Side-chain chemistry at a minibinder interface with a Pseudomonas DUF4288 protein

A site built mainly from β-strands poses a mixed chemical problem: a binder must cover nonpolar side chains while compensating any polar groups it strips of water. Here a 71-residue minibinder faces such a site on a DUF4288 domain-containing protein from Pseudomonas. All structures and effects on binding described below come from computational prediction rather than laboratory measurement.

Target sequence: MSVYRYMVVHAPKVDHNEAVEKARAVIHAFVKNRESLIVDEQQQDEDLTRFAIQDTSELNVGCIIVYRNSVMFTLMGEVAEKDSWSMEIDAVDLMEEAFPESRLQ

Starting binder sequence: NPPIRRKATVAVVRAEPAEEHPDGYYYREVGPDELPDGLTPDEAAGEVLRIVQAELKPGDAIQEIVLTRLN

Modelled complex:
């Protein structure tokens, strides 16, 4: 049985395009020191943009999904780098820095 | 081979905590009959967001989605 966990934040004071810009900044900061990872960005419809994180084998390592002004980030651990705990901590920190309003409620 | 079926448990934070939910949040279960069959995890998560956001009361916010494959 497969289980996926998505961290979701909501940014009520930004529109979709600004949420996408913030999400883009998050994922590029996330991969900055992880040269084995690449980002593939797709707008799937008017309100939905997806950033896939892929390794050199083109396997998905995780993703950010932006739906309207809600942002989800997940890591898919079966292909994560050796230090997967460090990756998970970085993801949470970057998301909280980019979307601080989700914490202040 | 039957198509993949999924369900989700969605954690929702409430603006006004209720006495039966003193932590100020509740769970919305999105059953497999509410989701199209054969979705990838990301497609399913997006669909779960659409369904639950349409039902939220003002001030409620989705905090987490846990997506489970049933077959």
């Amino acid at each position: 049985m497969s289980v996926y966990r998505y961290m979701v934040v909501h940014a009520p004071k930004v529109d979709h395009n600004e949420a996408v810009e913030k999400a883009r900044a998050v994922i590029h900061a996330f991969v900055k020191n992880r040269e084995s990872l690449i980002v593939d960005e797709q707008q799937q419809d008017e309100d939905l943009t997806r950033f896939a994180i892929q390794d050199t084998s083109e396997l998905n390592v995780g993703c950010i999904i932006v739906y309207r002004n809600s942002v989800m980030f997940t890591l898919m651990g079966e292909v994560a780098e050796k230090d997967s705990w460090s990756m998970e901590i970085d993801a949470v920190d970057l998301m909280e820095e980019a979307f601080p309003e989700s914490r202040l409620q | 081979n039957p198509p993949i079926r999924r369900k989700a448990t969605v954690a929702v934070v409430r603006a006004e905590p209720a006495e039966e939910h003193p932590d100020g949040y509740y769970y919305r279960e999105v059953g497999p009959d509410e989701l199209p069959d054969g979705l990838t995890p990301d497609e399913a998560a997006g669909e779960v967001l659409r369904i639950v956001q349409a039902e939220l009361k003002p001030g409620d916010a989705i905090q987490e989605i846990v997506l489970t494959r049933l077959n």

Each design edits the best binder so far, called the working design. Residues belong to the binder unless assigned to the target.

(1) E64F and I65M alter the third strand of the starting binder, which has no reliable placement from which to read contacts. The pair leaves the predicted hold on the target looser. The variant cannot be placed either, so contacts offer no explanation.

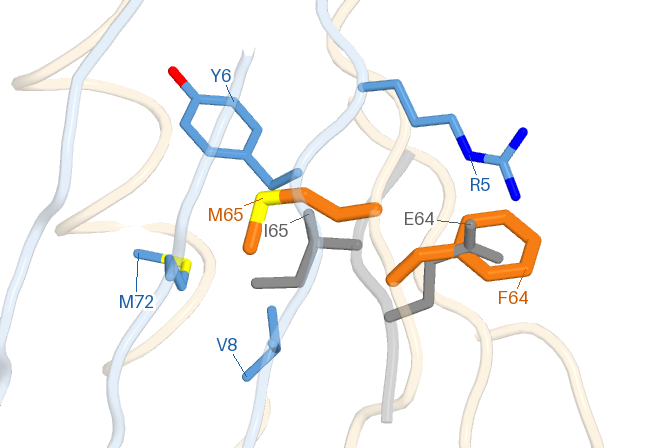
E64F and I65M near target R5, Y6, V8 and M72, with old side chains gray, new ones orange and target residues blue. Throughout, dashed lines are the polar contacts of just the one model drawn; some don't hold up in repeat predictions, and the text doesn't count them.

(2) A45I enlarges a helix alanine whose contacts are likewise undefined. Scoring suggests poorer binding. The binding mode remains unresolved, as does the cause.

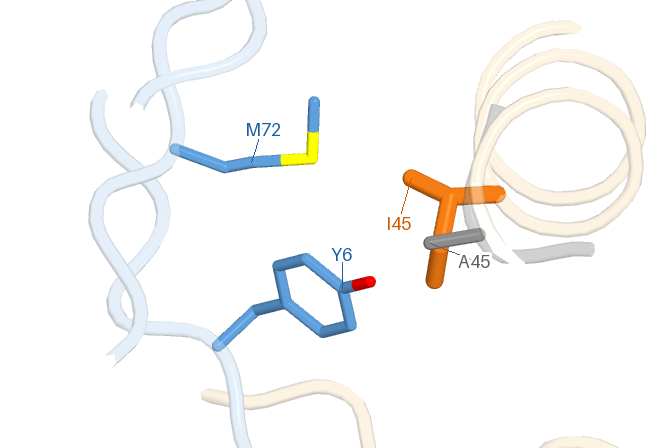
A45I near target Y6 and M72.

(3) G46M gives a long side chain to the adjacent helix glycine, also without assignable contacts. The variant should, by prediction, bind far more tightly, and it becomes the working design. M46 rests against target L48 and I65, probably helping to seat the helix by covering surface that glycine cannot reach.

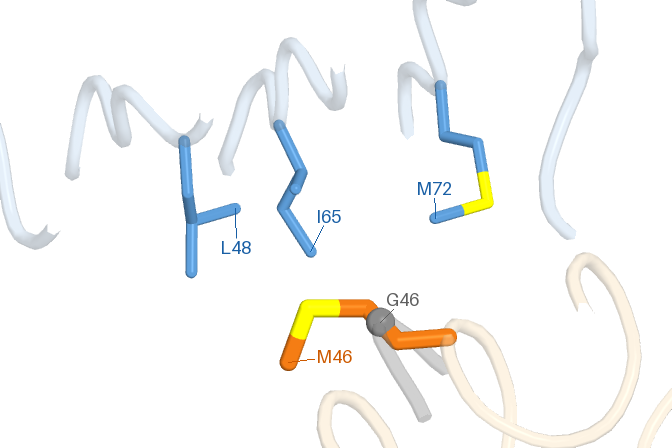
G46M near target L48, I65 and M72.

(4) V13L changes a first-strand residue with no persistent contact, and A45K replaces the helix alanine lying against target Y6 and M72. Together they leave the modelled hold far looser than the working design's. No dependable placement survives. Lysine plausibly crowds a snug nonpolar contact, although its effect is not isolated.

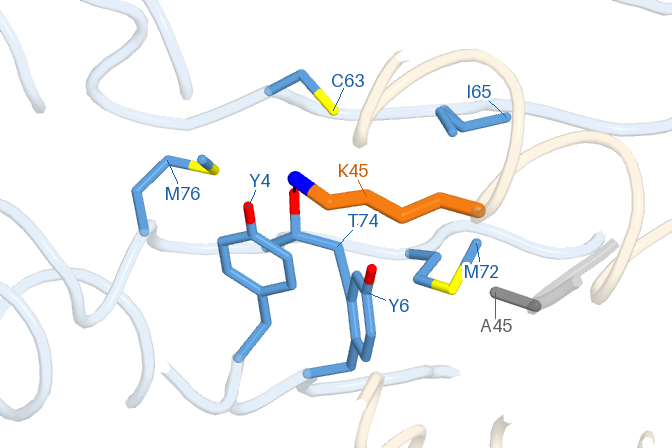
A45K near target Y4, Y6, I65 and M72.

(5) P41V and L49V both alter the helix. P41 touches target Y4 and makes a backbone hydrogen bond to target Y6, while L49 covers target Y67 and M72. Scoring suggests much poorer binding. V41 keeps the proline's contacts and adds packing against target Y6, but V49 loses target Y67, A45 loses target M72, and D42 loses its backbone bond to target Y6. Either valine may shift the helix.

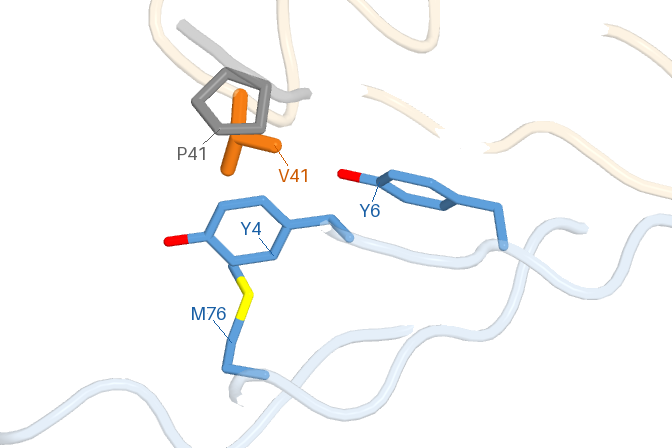
P41V near target Y4, Y6 and M76.

(6) R14E reverses the charge of a loop residue with no stable partner, and L49K replaces the leucine against target Y67 and M72. The variant is expected to bind far less tightly than the working design. Its position becomes uncertain, and either charge change could be responsible.

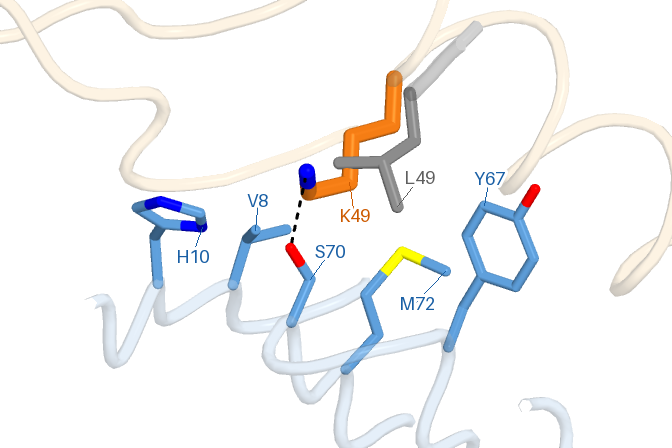
L49K near target V8, Y67, S70 and M72.

(7) Q63M and I65Y alter the third strand, where Q63 pairs its backbone with target V8, and I65 pairs with target Y6 while touching target V8. The edits leave the predicted hold far looser. The binder cannot be placed reliably, perhaps because tyrosine's bulk disturbs strand pairing, though Q63M may contribute.

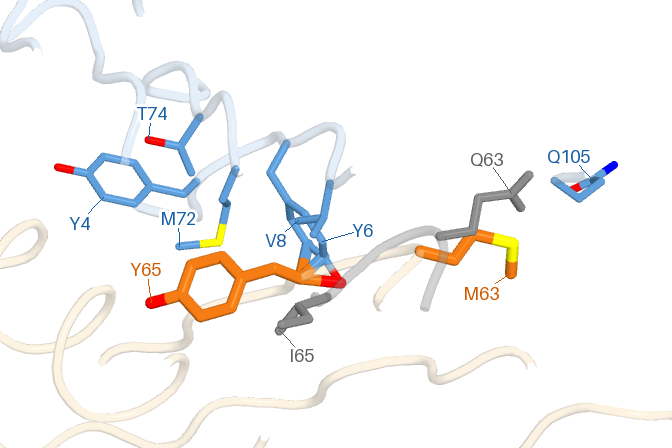
Q63M and I65Y near target Y4, Y6, V8 and M72.

(8) M46E replaces the helix methionine touching target L48 and I65, while I65A shortens the binder's own I65, which meets target Y6 and V8. Scoring suggests much poorer binding. No trustworthy complex emerges. Lost nonpolar packing is a possible cause, but this design cannot separate the edits.

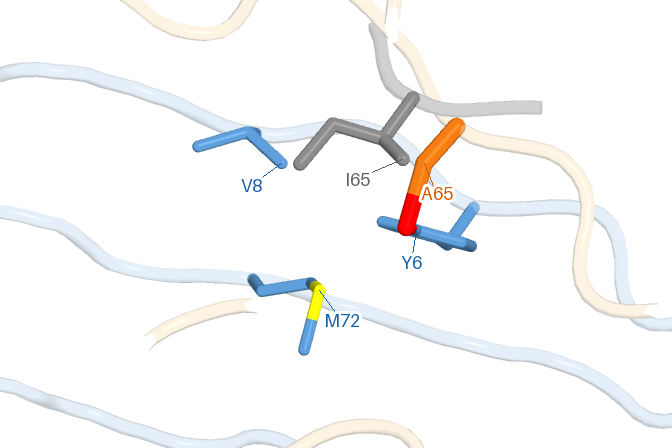
I65A near target Y6, V8 and M72.

(9) R50D replaces a helix arginine without lasting contacts, and Q63T changes the strand residue paired with target V8. The variant should bind more tightly according to the model, and both edits enter the working design. T63 keeps the pairing, while D50 packs against and hydrogen-bonds to target Y67 and forms a salt bridge with target R68. Charge complementarity is a likely benefit, although neither edit is tested alone.

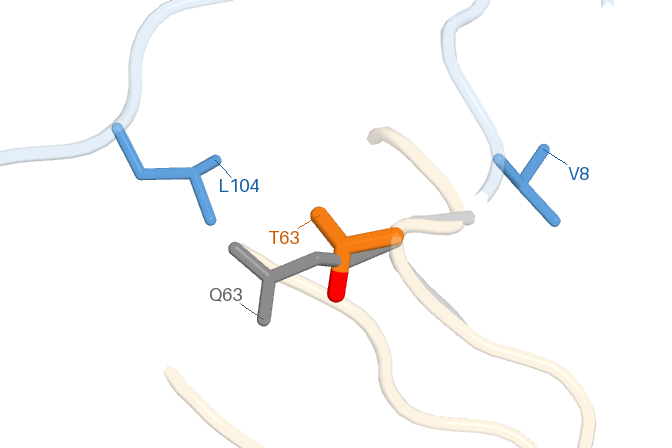
Q63T near target V8 and L104.

(10) A11R in the first strand and L14's introduction by R14L in the following loop replace residues that make no consistent contact. They leave the computed hold tighter, and both are carried forward. R11 grazes target R103, L104 and Q105. Target R103 also gains backbone hydrogen bonds with L14 and G59 and packing from V13 and T63, while Q53 loses a hydrogen bond to target H10. Engaging this target loop seems to outweigh the loss.

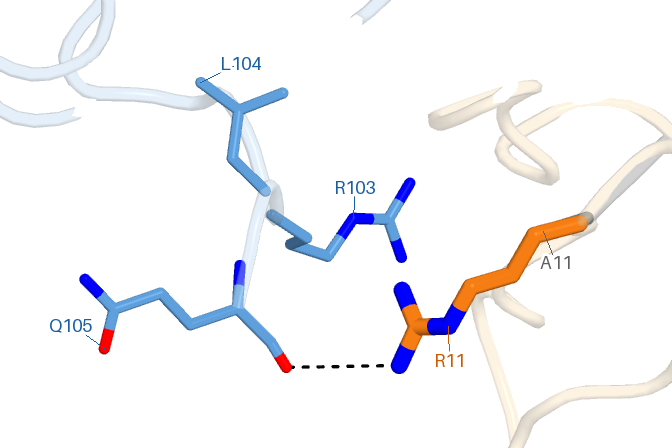
A11R near target R103, L104 and Q105.

(11) L49S puts a small polar residue in place of the helix leucine, now resting on target Y67. Scoring suggests essentially unchanged binding, so the working design stands. S49 only brushes target S70 and M72, A45 loses target M72, and L67 gains target Y4. Leucine's bulk appears dispensable in this background.

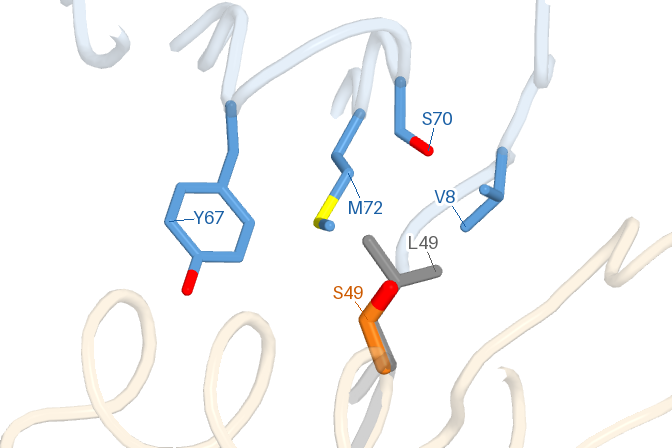
L49S near target V8, Y67, S70 and M72.

(12) R6F changes a first-strand residue that skims target Y4. D42V removes a helix aspartate that hydrogen-bonds to target Y6, forms a salt bridge with target R50 and touches target I65. The variant is predicted to bind less tightly than the working design. F6 remains marginal, V42 keeps only the packing, and P41 loses its bond to target Y6, while third-strand packing rearranges. The missing polar interactions probably explain the decline, though R6F may contribute.

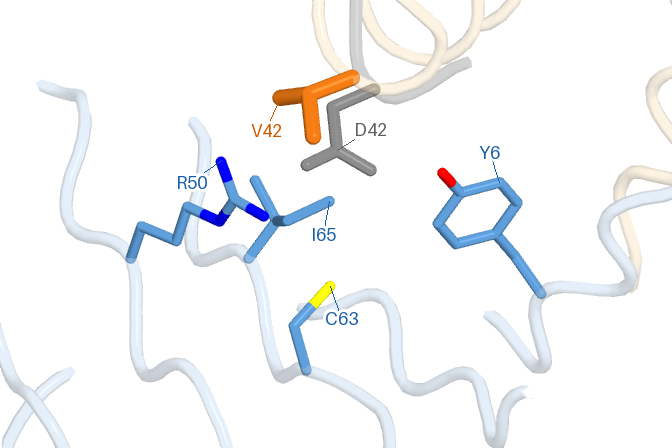
D42V near target Y6, R50, C63 and I65.

(13) R6M replaces the same arginine beside target Y4, and L14P changes the loop residue whose backbone bonds to target R103. They leave the predicted hold about as it was and are not retained. M6 and L67 now lie against target Y4, whereas P14 scarcely reaches target R103. Gains and losses may cancel.

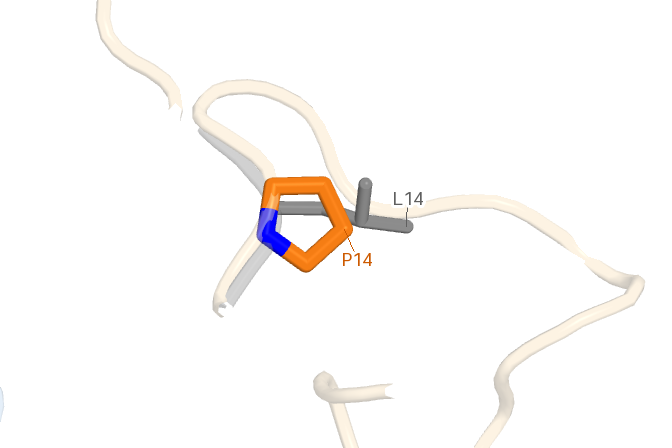
L14P, with no target residue close enough to be drawn.

(14) P41A replaces the helix proline meeting target Y4 and Y6, and T63S trims the strand threonine meeting target V8 and R103. Scoring suggests roughly unchanged binding, and neither is kept. A41 reproduces the proline's contacts, and S63 retains strand pairing but loses target R103. Neither the proline ring nor the threonine methyl seems essential.

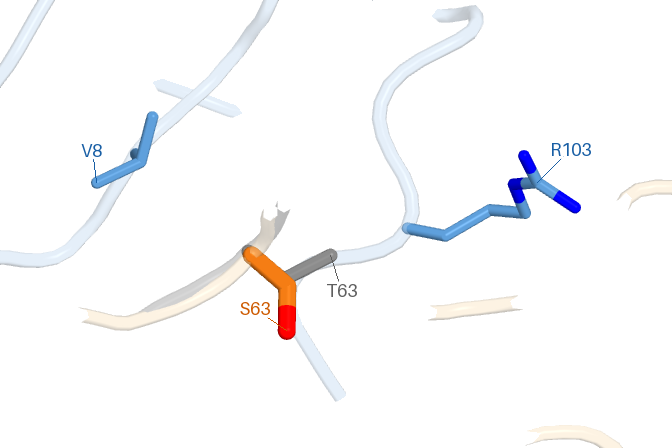
T63S near target V8 and R103.

(15) L49G removes the helix side chain touching target Y67, while T63K puts a positive charge at the position contacting target V8 and R103. The variant is expected to bind far less tightly than the working design. Its placement is no longer credible. Glycine may destabilize the helix, lysine may repel target R103, or both.

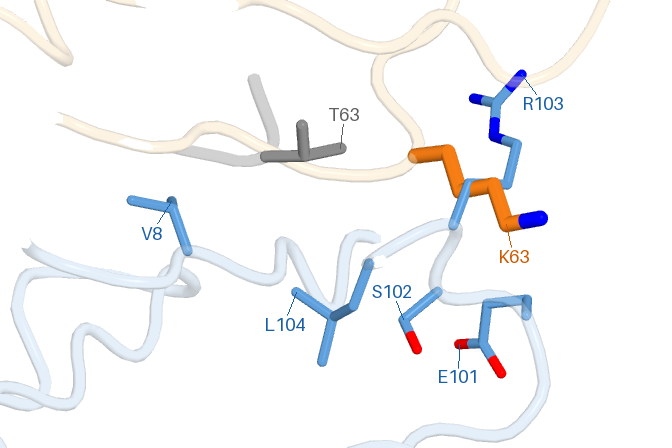
T63K, laid onto the earlier design's pose, near target V8, E101, R103 and L104.

(16) R69Q neutralizes a third-strand residue that touches target S2 and pairs with its backbone. It leaves the modelled hold much as it was and is not adopted. Q69 preserves both interactions, although T63 loses its packing against target R103. The contact apparently needs no positive charge.

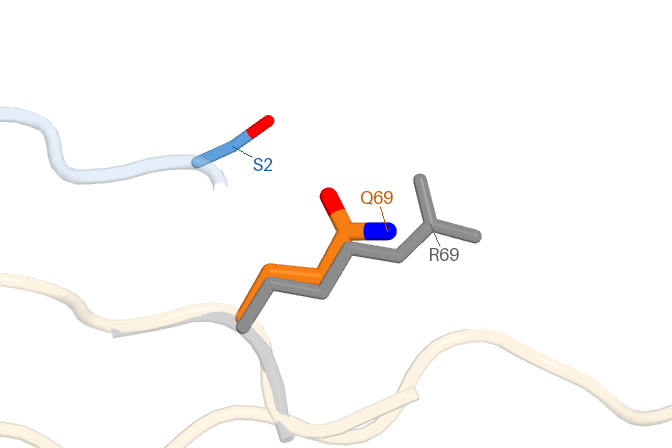
R69Q near target S2.

(17) M46E replaces the helix methionine, now against target L48 and Y67, and I62V shortens a third-strand residue touching target V8. Scoring suggests about the same binding, and the working design stays. Both replacements keep those contacts, while L49 moves from target Y67 to target M72. Glutamate's methylene groups may substitute for methionine's. This points toward I65A as the liability in design 8, although the backgrounds differ.

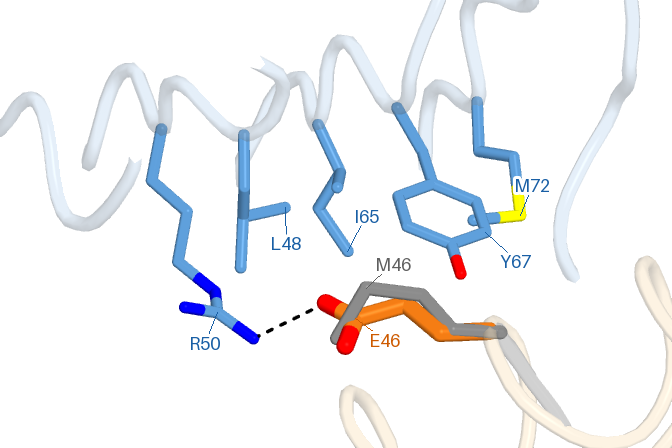
M46E near target L48, R50, I65 and Y67.

(18) K7R in the first strand and D37V in a loop change residues without sustained target contact. The variant should, in the model, bind about as well as the working design, which is retained. Neither new residue engages the target, the likely reason for the indifference.

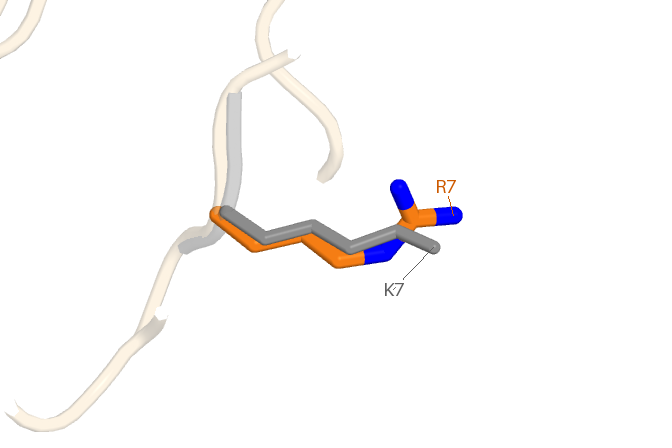
K7R, with no target residue close enough to be drawn.

The best binder overall is design 10, carrying A11R, R14L, G46M, R50D and Q63T. It is predicted to bind far better than the start, through a confidently modelled interface.

Final binder sequence: NPPIRRKATVRVVLAEPAEEHPDGYYYREVGPDELPDGLTPDEAAMEVLDIVQAELKPGDAITEIVLTRLN

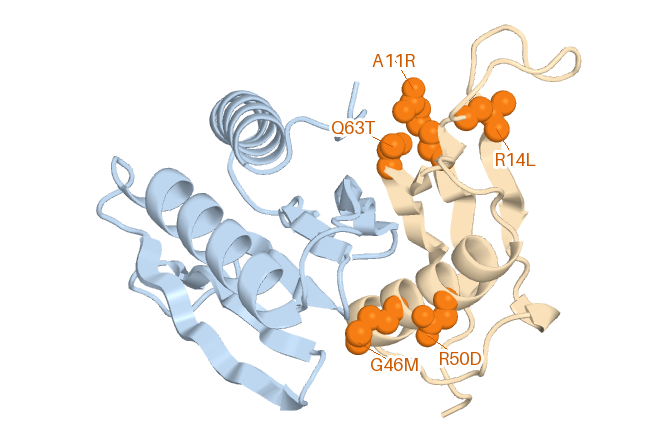
The final complex, with the target pale blue, the binder pale orange and side chains that differ from the start as orange spheres.

The predictions favor a binder that extends the target's sheet and lays a helix across it. Binder positions 63, 65, 67 and 69 pair their backbones with target V8, Y6, Y4 and S2, respectively, and E64 forms a salt bridge with target R5. Position 65 fares best as isoleucine, 63 suits threonine or serine, and 69 accepts arginine or glutamine. Nearby, V13 and the backbones of L14 and G59 engage target R103.

On the helix, the favored pattern is proline or alanine at 41, alanine at 45, and a side chain at 46 long enough to reach target L48. Aspartates at 42 and 50 flank this packing and meet target R50 and R68, while 49 accepts leucine or serine. The predictions argue against enlarging 45 or leaving glycine at 46. Less certainly, since these edits come in pairs, they also disfavor replacing D42 or I65, placing lysine at 49 or 63, and putting glycine or valine at 49.